# Designing a minibinder against an Actinomadura heavy metal-binding domain-containing protein

Target sequence: MIPIYTTDTVPTATGPVAVLHAWPVWVNASDNISRGLDALAQSAARGGAHAIVGMRISSFAGDGLGIMHSFVGTAVVLNTSAST

Starting binder sequence: SDDEEDDKGAVLPASKRAPIRAFRRQLREQAEGNPRLQVLARELSAVFRDLARTGDFAEARRRLDELARRFGGDSASHRQMLAFSFLFLAQLAS

Predicted complex (target, then binder):
Amino acid sequence: MIPIYTTDTVPTATGPVAVLHAWPVWVNASDNISRGLDALAQSAARGGAHAIVGMRISSFAGDGLGIMHSFVGTAVVLNTSAST
Amino acid sequence: SDDEEDDKGAVLPASKRAPIRAFRRQLREQAEGNPRLQVLARELSAVFRDLARTGDFAEARRRLDELARRFGGDSASHRQMLAFSFLFLAQLAS
Repeated sequence: MIPIYTTDTVPTATGPVAVLHAWPVWVNASDNISRGLDALAQSAARGGAHAIVGMRISSFAGDGLGIMHSFVGTAVVLNTSAST
Repeated sequence: SDDEEDDKGAVLPASKRAPIRAFRRQLREQAEGNPRLQVLARELSAVFRDLARTGDFAEARRRLDELARRFGGDSASHRQMLAFSFLFLAQLAS
């Protein structure tokens, strides 16, 4: 699973890494936080993202008594010299 | 790197076309299995495809406004997909 951050940038030991591309990713209402996070990461990864930044969770009452969660973030492609 | 044959005639630079392709994938994936949402996703995808080709942000905004009027009352999923499309358009314009 690609890393998910709530920060606006990817924390690295060597400082910020330039972002080549960014687009919004989201998961509609889910009653399972773990599955929602996994779906968000998989969706971003299929688009070629290296990470998700600025991730936020919104929780609200769903139809009936259950709690539902929405997941949003920014998928980013990082400009790194060598990833291997 | 760039594919010069795929880039012919496109107005927006590769730095904007690449995230547009990824966002169009996100639209398709979020609508999978939901035929009503697929109609909106296809319309939104066309807006961003045409934006990449023409660079016409005013026309893209006009089309998003029209789609919001047509689909904004349908469901929470429709409203969410519309909201992210407006946000992405604003991001591309900045």

The site centers on a target strand running from L20 to W26, which displays H21, W23, P24 and W26. A loop carrying N28 follows it, and a nearby target helix offers S43 and R46. The 94-residue binder meets this surface with helices 2 and 5.

Plausible as they may seem, all the structures and binding effects here are predictions, not measurements. Each variant is compared with the parent sequence, the best design so far.

## Along the target strand

Binder L27 rests against target W26, S77 hydrogen-bonds to target N28, and F88 covers target W23 and P24. Do L27N, S77A and F88K improve predicted binding?

No, they make it far worse. No reliable pose emerges. Putting polar groups at two hydrophobic contacts is a likely cause, though the replacements cannot be judged separately.

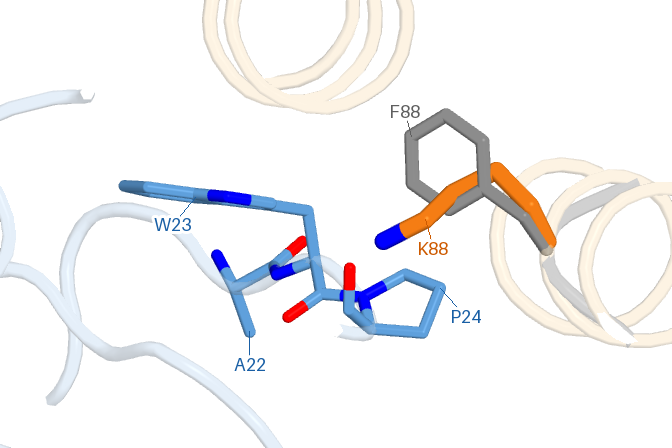
F88K overlaid on the parent pose, with the old side chain gray, the new one orange, and target A22, W23 and P24 blue. The close-ups each come from a single predicted structure, whose polar contacts are dashed; only those that persist from model to model count as bonds in the text.

Binder M81 touches target W26, F88 covers target W23 and P24, and Q91 hydrogen-bonds to the target's A22 backbone. Do M81L, F88M and Q91M make a better or a worse binder?

Neither; predicted binding stays comparable, and the parent sequence stands. L81 and M88 keep the same partners, while M91 trades the hydrogen bond for packing against target A22, W23 and P24. Other hydrophobic shapes seem acceptable here.

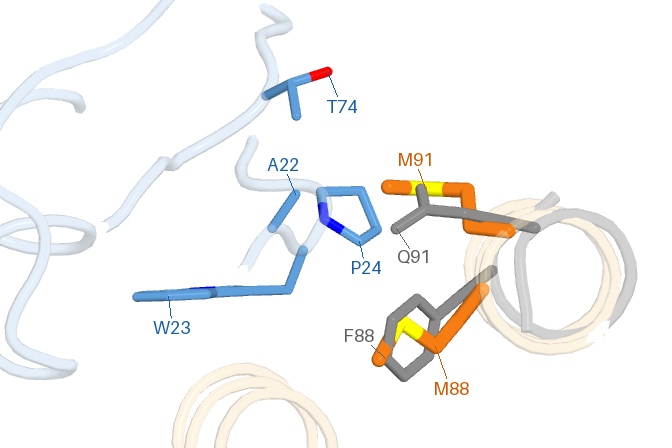
F88M and Q91M beside target A22, W23, P24 and T74.

Binder P19 lies against target H21 and W23. Is P19Q an upgrade or a downgrade?

Neither; it is a predicted sideways move and is not kept. Q19 retains target H21 and exchanges W23 packing for a hydrogen bond to the target's A22 backbone, so gains and losses may cancel.

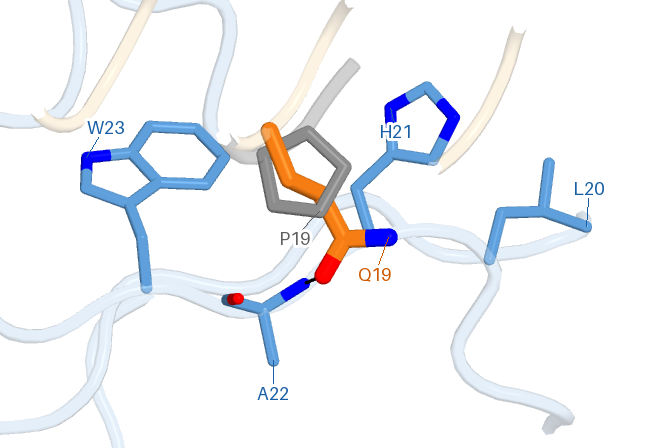
P19Q beside target L20, H21, A22 and W23.

Binder P19 contacts target H21 and W23, R25 leans on target R46, and F84 meets target P24, W26 and V72. Do P19L, R25N and F84Y improve binding?

No, predicted binding is far worse. Without a dependable pose, the contacts cannot tell us why.

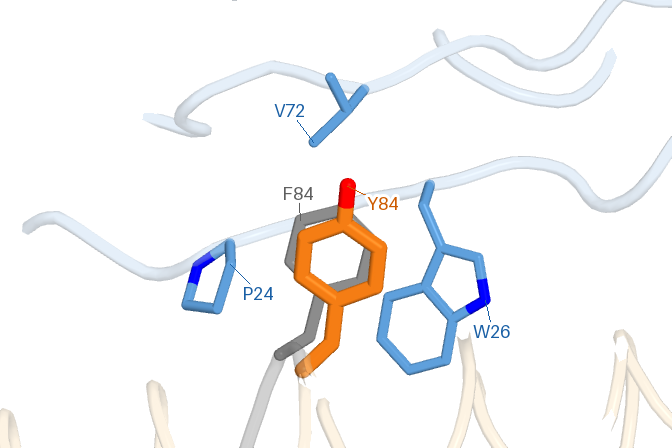
F84Y with target P24, W26 and V72.

Binder E29 forms a salt bridge with target R46 and a hydrogen bond with S43. Q80 touches target W26, and F88 target W23 and P24. Do E29K, Q80N and F88W give a better or a worse binder?

A worse one, by prediction. N80 bonds to target N28 and W88 adds target A22, but K29 puts a positive charge beside target R46. Repulsion in place of a salt bridge plausibly contributes.

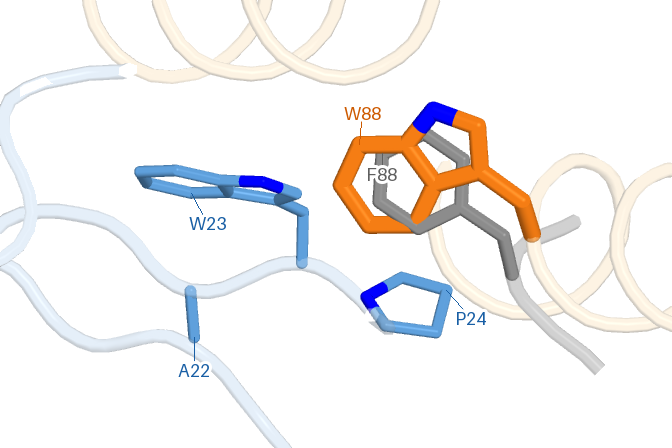
F88W against target A22, W23 and P24.

## Around target W26 and the adjoining loop

Binder F84 sits against target P24, W26 and V72. Is F84W alone an upgrade or a downgrade?

A predicted downgrade. W84 keeps target W26 and V72 but loses P24. The larger ring may fit this space poorly.

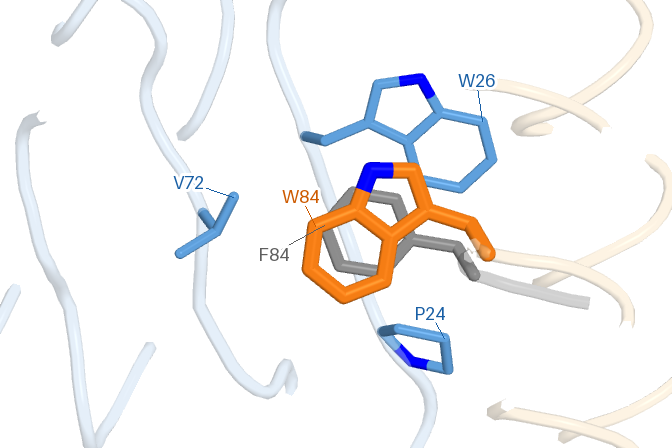
F84W near target P24, W26 and V72.

Binder F23 contacts target P24 and W26, while Q30 touches that tryptophan and hydrogen-bonds to its backbone. Do F23L and Q30H improve binding?

No, they are predicted to weaken it. L23 keeps both partners, and H30 still touches and bonds to target W26, though no longer through its backbone. That shift or the loss of the phenyl ring could be responsible.

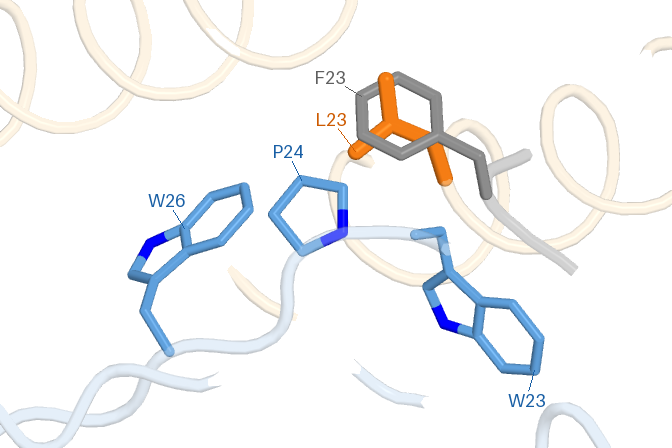
F23L beside target W23, P24 and W26.

Binder P19 meets target H21 and W23, E29 pairs with target S43 and R46, and Q80 touches target W26. Do P19G, E29K and Q80Y make the binder better or worse?

Worse, in the prediction. Y80 lies against target W26 and N28, but G19 makes little contact, and binder Q26 loses its bond to the target's W26 backbone. K29 again faces target R46, so repulsion is again a suspect.

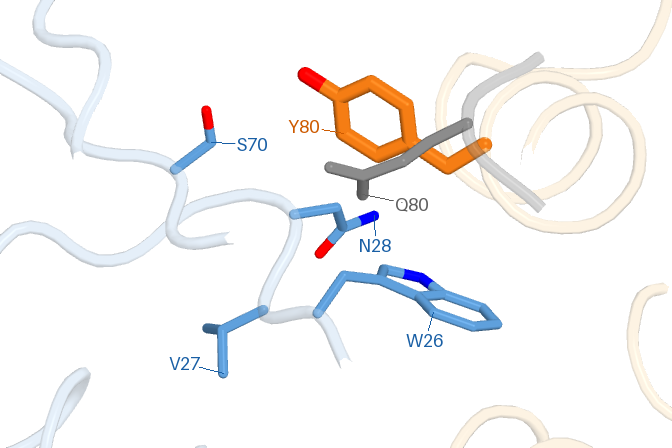
Q80Y with target W26, V27, N28 and S70.

Binder Q30 bonds to the target's W26 backbone, and F84 spans target P24, W26 and V72. Is the variant with Q30L and F84I an upgrade or a downgrade?

A computed downgrade. Both new residues touch target W26, but I84 no longer reaches V72, and a leucine side chain cannot hydrogen-bond. Losing the polar group at position 30 may matter.

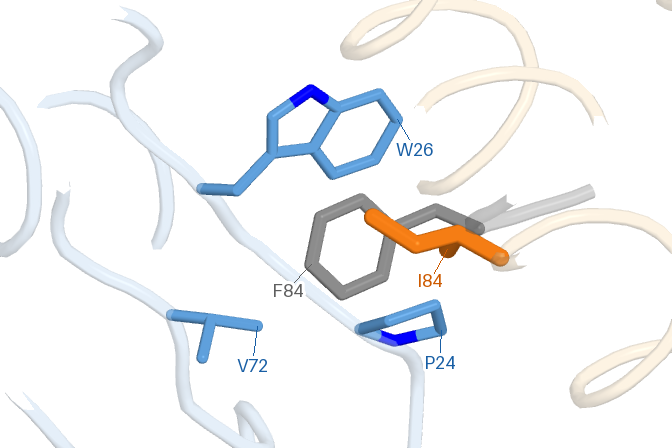
F84I near target P24, W26 and V72.

Binder S77, on helix 5, hydrogen-bonds to target N28. Does S77N improve binding?

Yes, predicted binding improves, and S77N enters the parent sequence. Yet N77 only grazes target N28, so the contacts do not explain the gain.

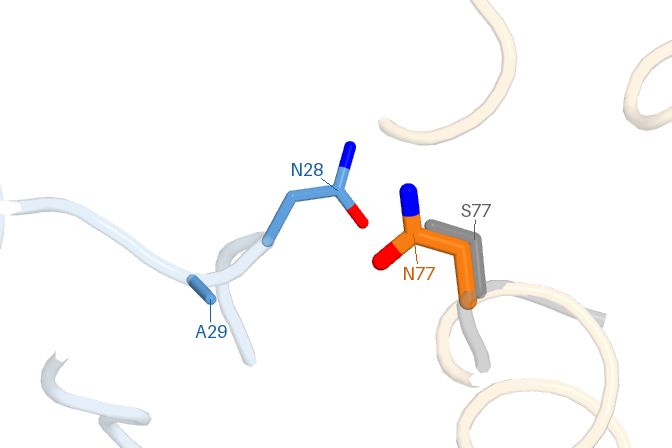
S77N beside target N28 and A29.

## Across the strand and its neighboring helix

Binder Q26 lies on target V25 and W26, hydrogen-bonding to the W26 backbone and S43. F84 meets target P24, W26 and V72, and F88 target W23 and P24. Do Q26H, F84P and F88H yield a better or a worse binder?

A better one, as modelled, and all three are carried forward. H26 and H88 keep their predecessors' contacts, while P84 touches only target W26. Binder F23 gains target W23, and Q80 shifts from target W26 to a bond with the A29 backbone. Proline usually strains a helix, but here it may let helix 5 settle differently; no single replacement can take the credit.

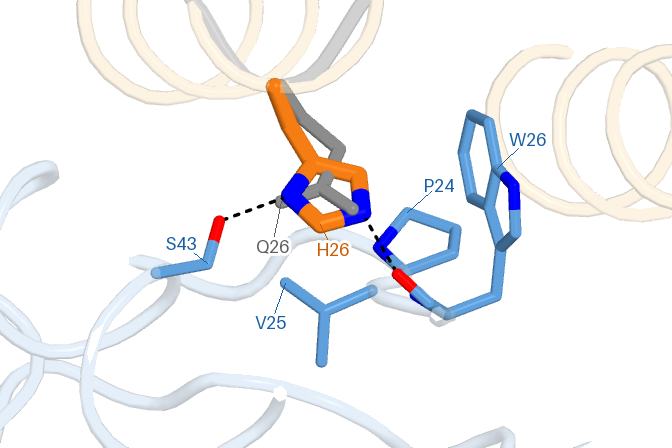
Q26H with target P24, V25, W26 and S43.

The binder's own A22 rests on target W23. Is A22H an upgrade or a downgrade?

A predicted downgrade. H22 keeps that contact and bonds to the target's G47 backbone, but binder P19 and F23 both lose target W23. The added bulk may displace its neighbors.

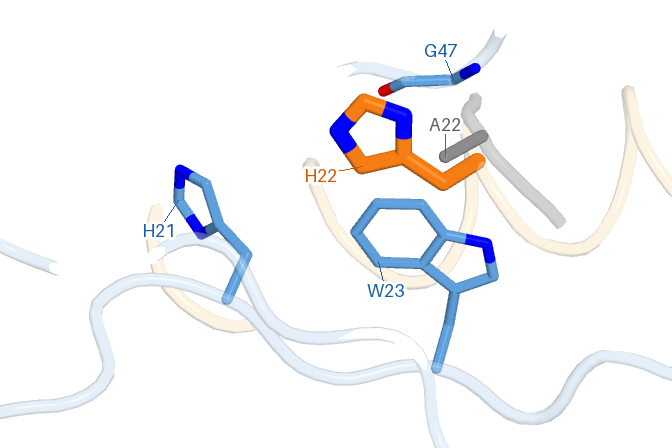
A22H among target H21, W23 and G47.

Binder S15 brushes target H21, and P19 lies against target H21 and W23. Do S15E and P19N improve binding?

Yes, by prediction, and both join the parent sequence. E15 only skims target L20 and H21, whereas N19 hydrogen-bonds to target H21 and the A22 backbone. Binder L87 also gains target P24, and Q91 bonds to target T74. The short amide may suit this strand better than glutamine did, although E15 could contribute.

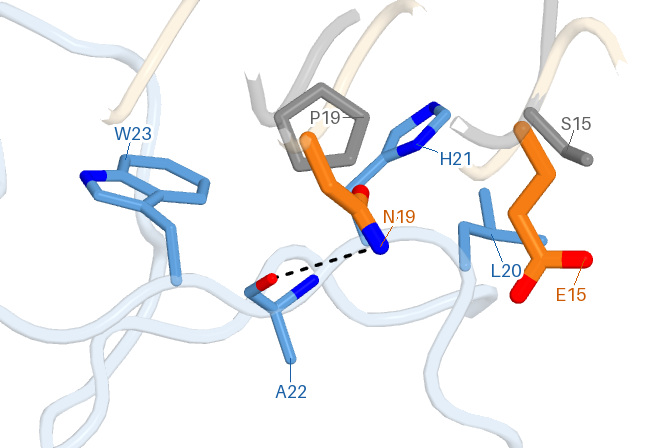
P19N and S15E beside target L20, H21, A22 and W23.

## Helix 5 and the rim of the site

Binder A90 has no lasting contact with the target. Does A90L make a better or a worse binder?

A worse one is predicted. L90 also makes no steady contact, leaving the loss unexplained.

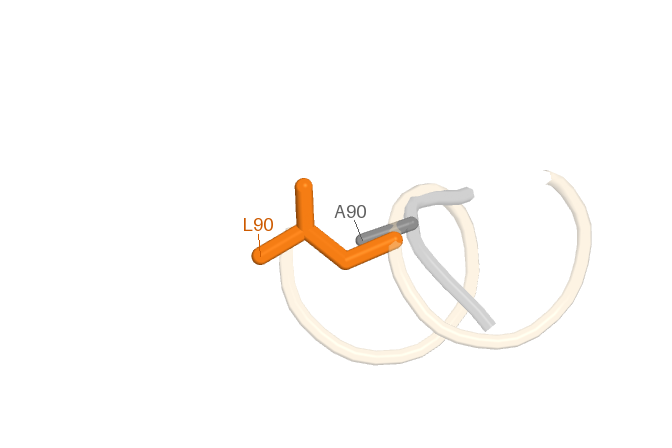
A90L, with no target residue close enough to draw.

Binder E15 lightly touches target L20 and H21, and N77 target N28 and A29. Q80 skirts target W26 through A29, F60 and S70. Is the variant with E15I, N77S and Q80R an upgrade or a downgrade?

A large predicted downgrade, with no trustworthy pose. N77S undoes an earlier gain, and arginine may be hard to accommodate beside the loop, but their shares are unknown.

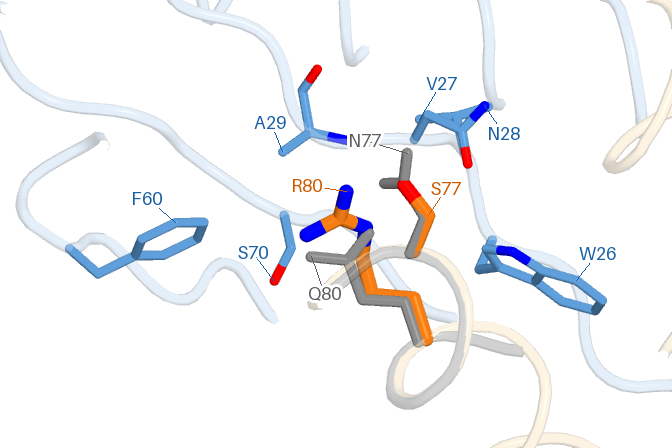
Q80R and N77S overlaid on the parent pose, with target W26, V27, N28, A29, F60 and S70.

Binder L27 and M81 both press on target W26, while Q80 loosely borders it and the loop. Do L27V, Q80A and M81W improve binding?

No, predicted binding is far worse. V27 and W81 still touch target W26, and A80 only grazes target N28. Shrinking two side chains while enlarging another may spoil the fit around the tryptophan.

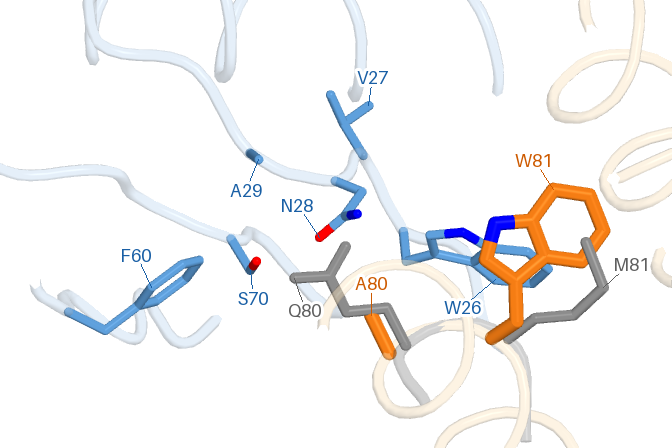
Q80A and M81W with target W26, V27, N28, A29, F60 and S70.

## The whole interface

The best design carries S15E, P19N, Q26H, S77N, F84P and F88H. It has a confidently modelled interface and is predicted to bind far better than the start.

Final sequence: SDDEEDDKGAVLPAEKRANIRAFRRHLREQAEGNPRLQVLARELSAVFRDLARTGDFAEARRRLDELARRFGGDSANHRQMLAPSFLHLAQLAS

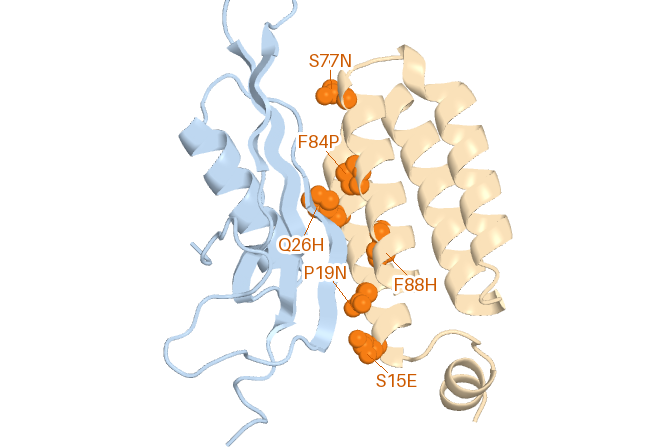
The final complex, with the target pale blue, the binder pale orange and the replaced side chains as orange spheres.

So what does this target want? The predictions favor surrounding target P24 and W26 with hydrophobic binder side chains, namely F23, L27, M81 and L87, and keeping position 22 small against target W23. Around that core they favor hydrogen-bonding residues at binder positions 19, 26 and 30, asparagine at 77, and an acidic residue at 29 facing target R46. Proline at 84 and histidine at 88 are supported only together with H26.

The predictions disfavor added bulk at binder positions 22, 84 and 90. Positive charges at 29, 80 or 88 also look unfavorable, though each appears only alongside other replacements.